# Designing a minibinder for a pigeon pea Pol polyprotein

The target is the retrovirus-related Pol polyprotein from transposon TNT 1-94 of Cajanus cajan, possibly a single domain of it.

Target sequence: MVNDTTPPSMSFATLVHLITIRLNSENFLLWRKQVTSLLQNQNLFHIVDGSVEPPSQILDSVPNPRFAQWQAQERNVTSLLLSSLTEEALSETLSADTAQDIWNALHTAYASRSKARELCLHDELQLMRRGSISVTEYGKKFCTICDQLAVIGAPIANDDKVH

Starting binder: SAYKEKLEKIYEKLSKLAKKFEEAKKDGSISKKELKKLFKEAFDIDMEFDEVLEKIFSDGEMTKEERDLAVAIYYALASLYKDIYSN

Here is the predicted structure of the unmutated complex.
């Protein structure tokens, strides 16, 4: 493997296996964290965030080889994103043409719902602290809420769990 | 509970971005390139919001003011994503 900061150093079959969850309505924050980390580590995040303009197709009156490289990256990232979706999530991307369009469609569909769920779970923890539930019921409910936060990708820090 | 100012700044960034989008719509047309840039700006704010929320939750308790701001930010962000995507 060459020491190059451009295309991924792994095959896309390998990269697909590193995404261990499939996006559904419950796990967007976890999915986003995993995919973002993977794309950043492979120097591909610019394909989804639009921070870099595609190279021109023609340079000095000939086809630009940097455009062909960019197209290959675009196709690979698109395939990676689509392969990581459940059928439900895939339905949100039907009108999307590019990896960035897919990324944007998924954020439009899921990001706010996931944050609302996170806020609700933290509200329940605060109410438990102020409420009059039994010690046994507190323990059961605390574990349930921690499990639900982990499922959505927002686990409670270990310091908070110690008590 | 020291995060009220950070949340207020995030909300101001979203409000400015929403105004920028509405002004661009009123000029008659928004290019696909402009929409993608606006979405990237919204995403960058979304990630900043995530970082602040993570810190608030790790400190153990969200204040009422912080919660009200977070809810306002979440609704503003949801509306902005939907509006940009629909154009």
């Amino acid at each position: 493997m060459v020491n190059d900061t451009t295309p991924p150093s792994m095959s896309f079959a390998t990269l697909v296996h590193l995404i261990t969850i499939r996006l559904n309505s419950e796990n967007f924050l976890l999915w986003r964290k995993q995919v973002t980390s993977l794309l950043q580590n492979q120097n591909l995040f610019h394909i989804v965030d639009g921070s870099v303009e595609p190279p021109s197709q023609i340079l000095d009156s000939v086809p630009n080889p940097r455009f062909a490289q960019w197209q290959a990256q675009e196709r690979n990232v698109t395939s990676l994103l689509l392969s990581s979706l459940t059928e439900e999530a895939l339905s949100e991307t039907l009108s999307a043409d590019t990896a960035q369009d897919i990324w944007n469609a998924l954020h439009t569909a899921y990001a706010s719902r996931s944050k609302a769920r996170e806020l609700c779970l933290h509200d329940e923890l605060q109410l438990m602290r102020r409420g009059s539930i039994s010690v046994t019921e507190y323990g059961k409910k605390f574990c349930t809420i921690c499990d639900q936060l982990a499922v959505i990708g927002a686990p409670i820090a270990n310091d908070d769990k110690v008590h | 509970s020291a995060y009220k100012e950070k949340l207020e700044k995030i909300y101001e960034k979203l409000s400015k971005l929403a105004k920028k989008f509405e002004e661009a719509k009123k000029d008659g047309s928004i290019s696909k390139k402009e929409l993608k840039k606006l979405f990237k700006e919204a995403f960058d704010i979304d990630m900043e919001f995530d970082e602040v929320l993570e810190k608030i939750f790790s400190d153990g308790e969200m204040t009422k003011e912080e919660r009200d701001l977070a809810v306002a930010i979440y609704y503003a962000l949801a509306s902005l994503y939907k509006d940009i995507y629909s154009n």

All structures here are computed rather than measured, so every effect on binding is a prediction.

## The aromatic side chains of helices 2 and 3

Trial 1 changes the binder's Phe49 to Tyr, in helix 2, where the ring lies against the target's Lys115. Is a colleague right to expect weaker binding than with the starting design?

No, predicted binding is stronger, and the variant becomes the best design so far. Tyrosine keeps the Lys115 contact and adds no other, so the contacts do not explain the gain.

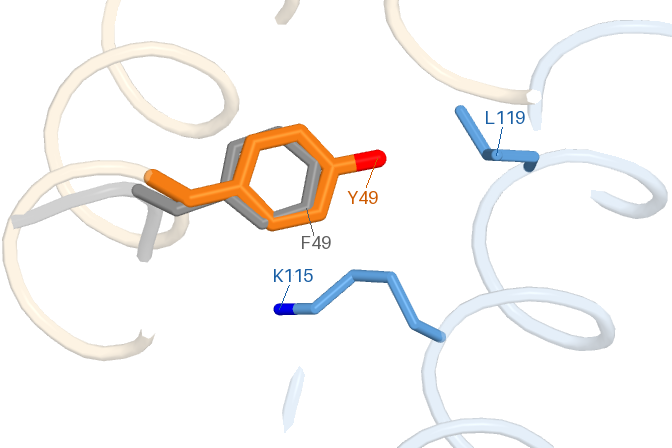
Phe49 to Tyr near the target's Lys115 and Leu119, with the old side chain gray, the new one orange and target residues blue. In every panel, a dashed line is a polar contact in that particular model; some don't hold up in repeat predictions, and the text doesn't count them.

Trial 2 makes two substitutions in the binder's helix 3, Tyr81 to His and Tyr85 to His. Tyr81 touches the target's His107 and Ala111, while Tyr85 touches Asn104, Ala105 and Thr108. Does the pair improve predicted recognition?

No, it becomes far worse than in the best design so far, and the pair is dropped. No reliable binding arrangement emerges. The smaller, more polar rings may cover this surface poorly, though the trial cannot divide the blame.

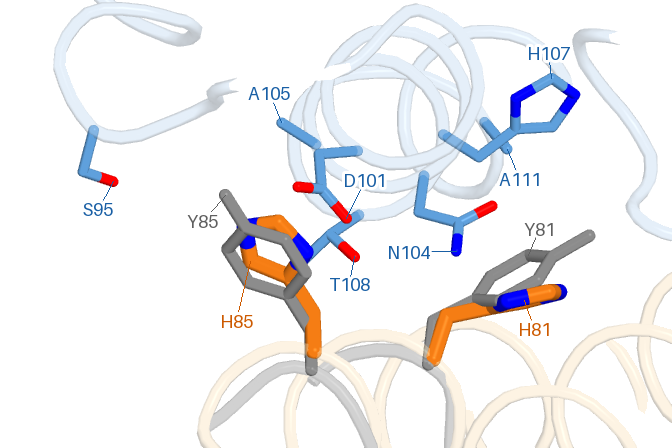
Tyr81 to His and Tyr85 to His, overlaid on the earlier pose near the target's Asn104, Ala105, His107, Thr108 and Ala111.

Trial 3 changes Phe43 to Tyr in helix 2. The binder's phenylalanine nestles against the target's Phe45, Trp103 and His107. Does this improve modeled binding?

No, it makes it worse, and Phe43 stays. Tyrosine still reaches Phe45 and His107 but loses Trp103. In this design, the added hydroxyl may keep the ring from settling into the aromatic cluster.

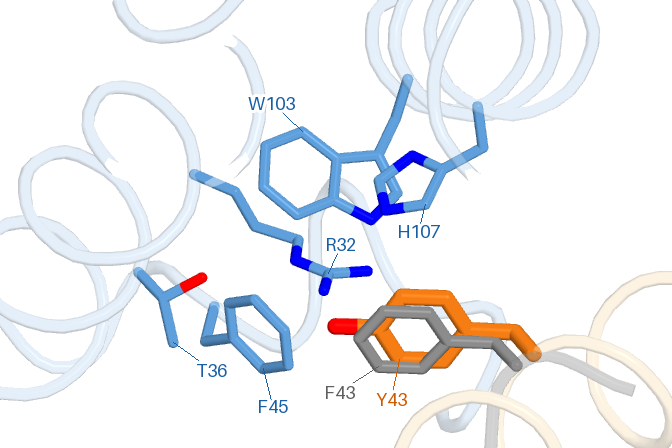
Phe43 to Tyr beside the target's Phe45, Trp103 and His107.

Trial 4 changes only the binder's Tyr81 to Gln, replacing the ring that meets the target's His107 and Ala111. Where does the variant stand against the best design so far?

It falls far behind in predicted binding and is set aside. The model cannot place it on the target with confidence, suggesting that a flexible amide is a poor replacement for tyrosine's broad, flat surface.

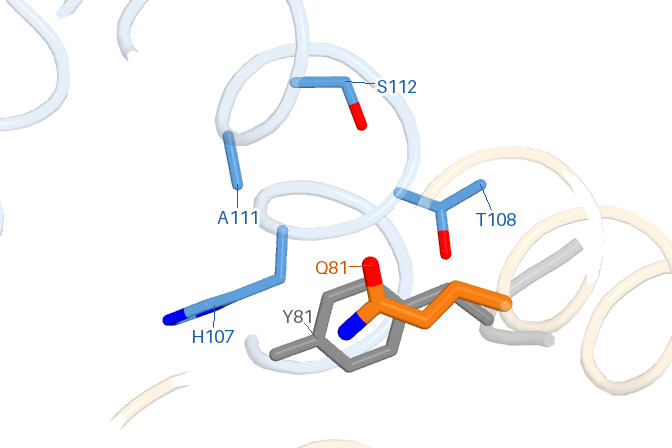
Tyr81 to Gln near the target's His107, Thr108, Ala111 and Ser112.

## Along helix 2

Trial 5 changes the binder's Lys36 to Leu. The lysine touches the target's Gln100 and forms a salt bridge with Asp101. Which way does the predicted affinity move?

It moves downward, so Lys36 remains. Leucine preserves the Gln100 contact but has no charge to offer Asp101, and the missing salt bridge probably accounts for the decline.

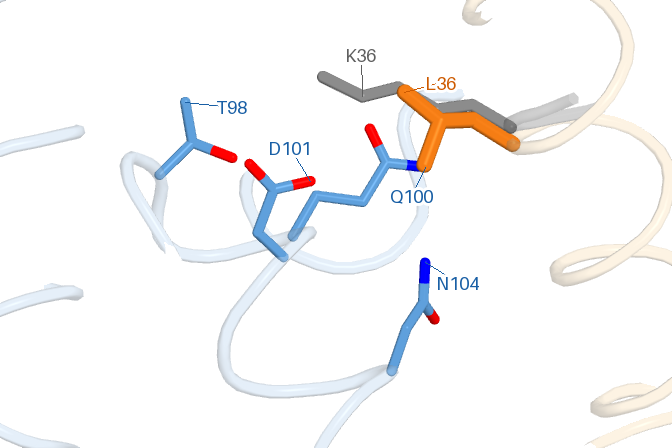
Lys36 to Leu near the target's Gln100 and Asp101.

Trial 6 changes the binder's Phe57 to Leu, where the ring rests on the target's Glu118 and His122. A colleague expects poorer binding than with the best design so far. Does the prediction agree?

Yes, modeled binding is far poorer, and the substitution is discarded. The variant has no dependable docked position. Leucine is hydrophobic too, so the ring's size and flatness probably matter, perhaps for lying against His122.

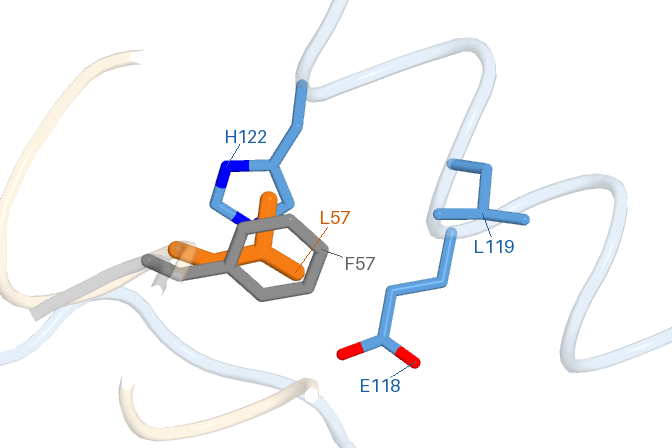
Phe57 to Leu, overlaid on the earlier pose near the target's Glu118, Leu119 and His122.

Trial 7 changes the binder's Met47 to Glu. The methionine lies alongside the target's Arg32. Does glutamate confer better predicted recognition?

No, recognition worsens sharply, and Met47 stays. No trustworthy complex is found. Although glutamate can pair with arginine, the binder's Asp46 and Asp50 already do so here. Another acid may crowd like charges together while removing a useful nonpolar contact.

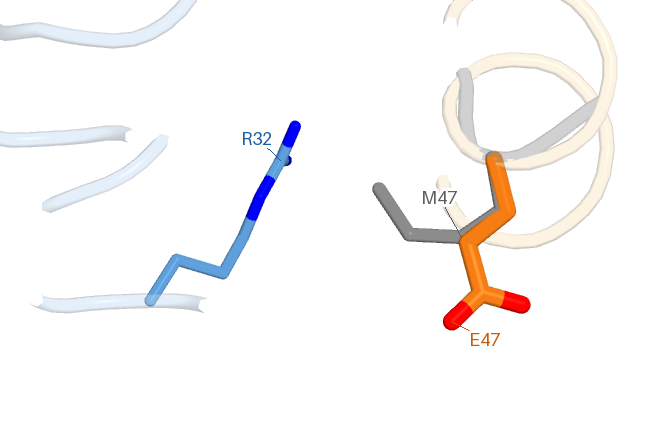
Met47 to Glu, overlaid on the earlier pose beside the target's Arg32.

Trial 8 changes the binder's Phe57 to Lys, again replacing the ring next to the target's Glu118 and His122. Does this improve computed binding?

No, it weakens it, though less severely than leucine, and Phe57 is retained. The binder shifts on the target, and lysine finds no lasting partner, not even Glu118. Both replacements suggest that the ring helps hold this end of the helix in place.

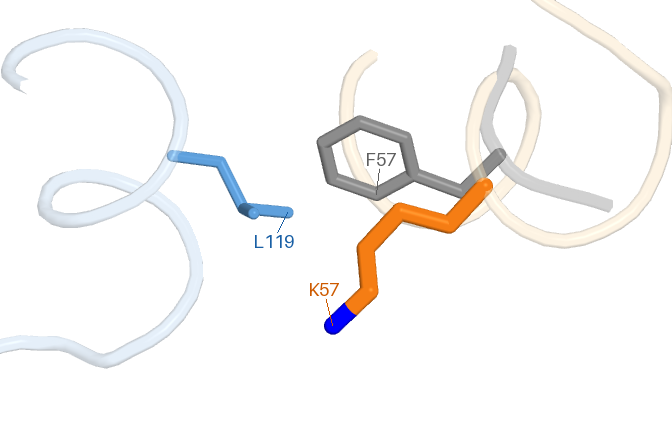
Phe57 to Lys near the target's Leu119, with the old binder overlaid on the new pose.

## The connecting loop and its flanking helices

Trial 9 changes Glu61 to Pro in the binder's loop between helices 2 and 3. The glutamate touches the target's Gln126 and pairs with Arg130. How does the variant place against the best design so far?

It trails in predicted binding and is not kept. Proline still meets Gln126, but the salt bridge disappears. The lost charge is a likely cause, although proline's rigid backbone may also disturb the loop.

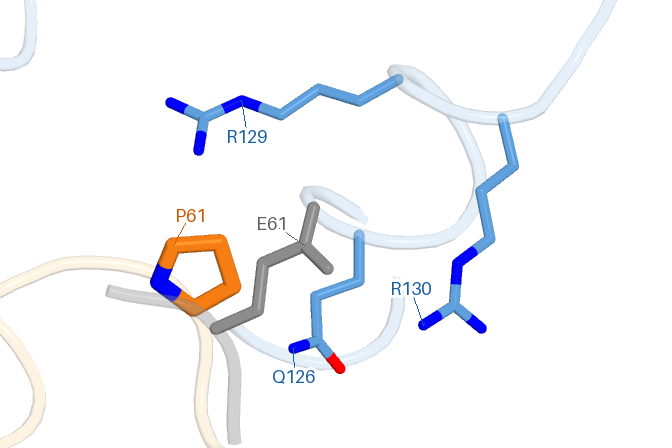
Glu61 to Pro near the target's Gln126, Arg129 and Arg130.

Trial 10 changes the binder's Tyr85 to Phe, near the end of helix 3, where the ring covers the target's Asn104, Ala105 and Thr108. In which direction does the expected affinity go?

It drops steeply, and Tyr85 stays. The model settles on no convincing arrangement. Only the hydroxyl is removed, so that group appears important. It hydrogen-bonds to the target's Ser95 in the starting design, but that bond is not seen in the best design so far, leaving the explanation uncertain.

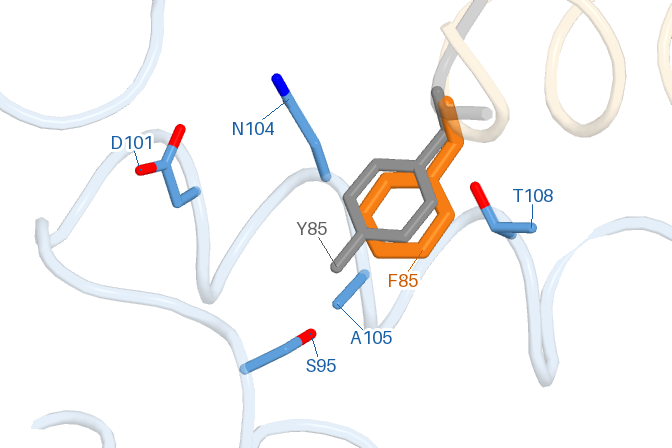
Tyr85 to Phe near the target's Ser95, Asn104, Ala105 and Thr108.

Trial 11 combines Phe43 to Tyr with Tyr74 to Asn. The binder's Phe43 meets the target's Phe45, Trp103 and His107, while Tyr74, in helix 3, leans on Ser112 and Ala116. Is a colleague correct to expect weaker binding than with the best design so far?

No, predicted binding is far stronger, and both substitutions carry forward. Tyr43 keeps only His107, and Asn74 just grazes Ser112, Lys115, Ala116 and Leu119. Elsewhere, the binder's Lys40 reaches the target's Gly50, and its Ala78 gains a backbone hydrogen bond to Ser112, while its Asp46 loses the salt bridge to Arg32.

Since Tyr43 alone is unfavorable in trial 3, the change at position 74 makes the difference, though it may depend on Tyr43. Removing the bulky ring may let helix 3 seat more comfortably.

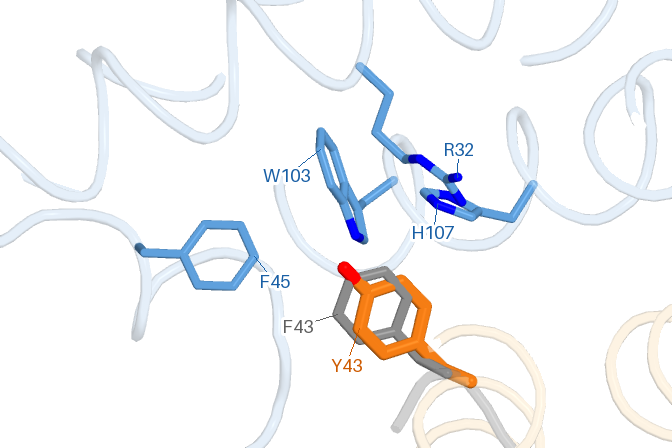
Phe43 to Tyr near the target's Arg32, Phe45, Trp103 and His107.

Trial 12 changes the binder's Glu61 to Asp, shortening the loop side chain that meets the target's Gln126 and Arg130. Is predicted recognition improved?

No, it is essentially unaffected, so Glu61 remains. Aspartate keeps Gln126 and pairs with Arg129 instead of Arg130. Together with the proline result, this suggests that negative charge matters more than which arginine it reaches.

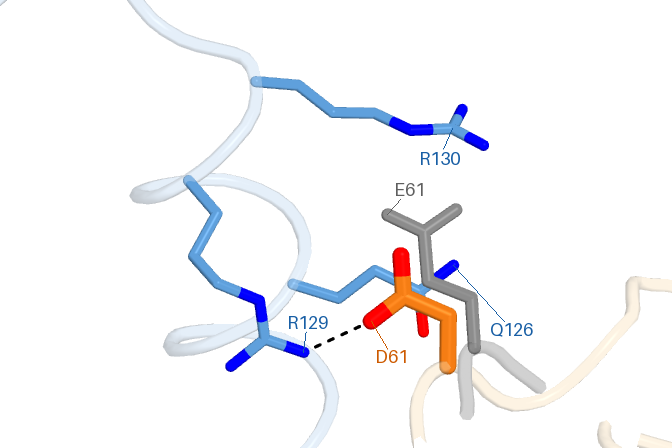
Glu61 to Asp near the target's Gln126, Arg129 and Arg130.

## Around the target's Lys115, Ser112 and His107

Trial 13 changes the binder's Tyr49 to Phe, restoring the original ring against the target's Lys115. Does this improve modeled binding?

Yes, and the variant becomes the best design so far. Phe49 keeps the Lys115 contact, and the binder's Leu53 joins it. The binder's Arg67 and Asn74 also gain hydrogen bonds to the target backbone, at Leu119 and Ser112 respectively. The reversal from trial 1 suggests that the preferred ring depends on the rest of the interface, which now includes Tyr43 and Asn74.

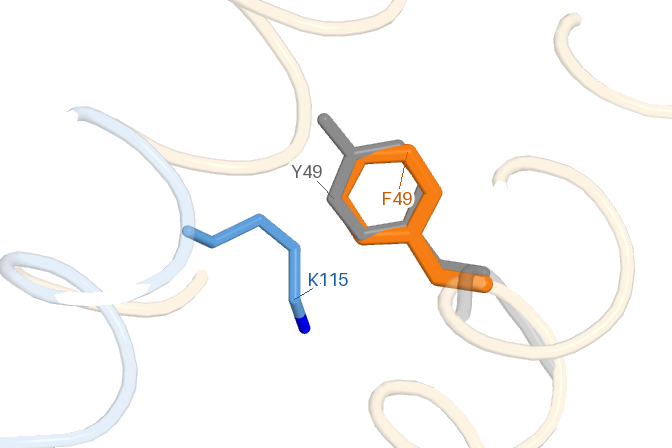
Tyr49 to Phe beside the target's Lys115.

Trial 14 changes the binder's Asn74 to Leu. The asparagine touches the target's Ser112 and Lys115 and hydrogen-bonds to the Ser112 backbone. Where does the variant stand against the best design so far?

It is about level in predicted binding, and Asn74 stays. Leucine keeps both neighbors, adds Ala116 and hydrogen-bonds to Ser112 through its own backbone. The binder's Tyr75 gains contact with the target's Gln148 and Leu149, including a hydrogen bond to Gln148, while its Arg67 loses the bond to Leu119. These changes may offset each other, and modest size seems more important than polarity at position 74.

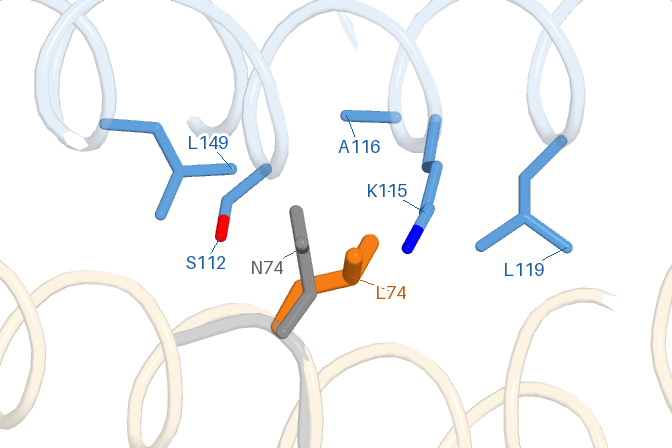
Asn74 to Leu near the target's Ser112, Lys115, Ala116, Leu119 and Leu149, with the old binder overlaid on the new pose.

Trial 15 combines Phe39 to Ile with Met47 to Trp, both in helix 2. The binder's Phe39 sits against the target's Asn104 and His107, and Met47 against Arg32. Which way does the computed affinity move?

It falls, and neither substitution is kept. Ile39 only brushes Gln100, and Trp47 has no consistent partner. The binder's Tyr43, Asp46 and Tyr81 regain the target's Trp103, Arg32 and His107, respectively, but its Lys36, Lys40 and Phe57 lose Asp101, Gly50 and Leu119. Either new side chain may fit poorly, and the trial cannot separate them.

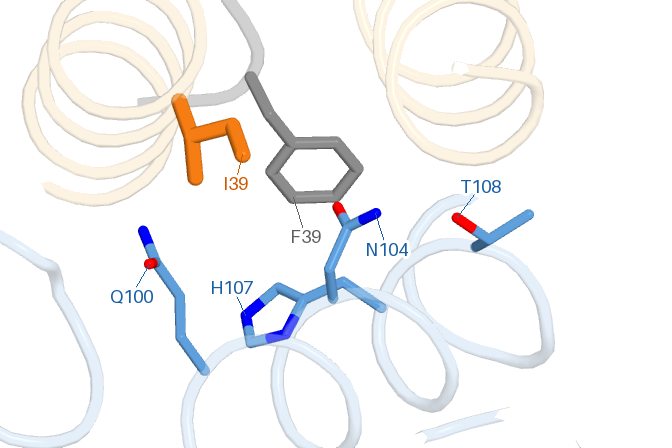
Phe39 to Ile near the target's Gln100, Asn104, His107 and Thr108.

## What this target favors

The best design overall comes from trial 13 and differs from the start by Phe43 to Tyr and Tyr74 to Asn. Its predicted binding is far stronger, and its interface is modeled with confidence.

Final binder: SAYKEKLEKIYEKLSKLAKKFEEAKKDGSISKKELKKLFKEAYDIDMEFDEVLEKIFSDGEMTKEERDLAVAINYALASLYKDIYSN

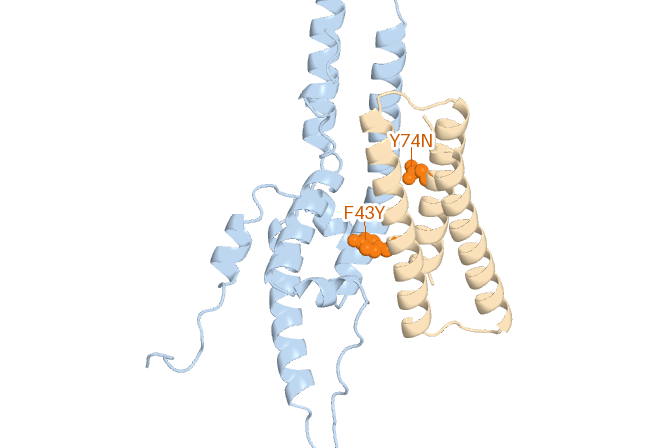
The final complex, with the target pale blue, the binder pale orange and the side chains that differ from the start as orange spheres.

The predictions favor aromatic side chains at key binder positions: Phe57 against the target's Glu118, Leu119 and His122, and Tyr81 and Tyr85 around Thr108. Phe39 and Met47 are worth keeping, although Phe39 is never changed alone. Position 74 prefers a medium-sized residue such as Asn or Leu, at least alongside Tyr43. The choice between Phe and Tyr at positions 43 and 49 appears to depend on context.

The models also favor matched charges, with the binder's Lys36 facing the target's Asp101 and an acid at position 61 facing Arg129 or Arg130. The binder's untested Lys33, Asp46, Asp50 and Arg67 supply further salt bridges. The predictions argue against removing the charges at positions 36 and 61, adding an acid at 47, giving up the rings at 57 or 81, or stripping the hydroxyl from Tyr85.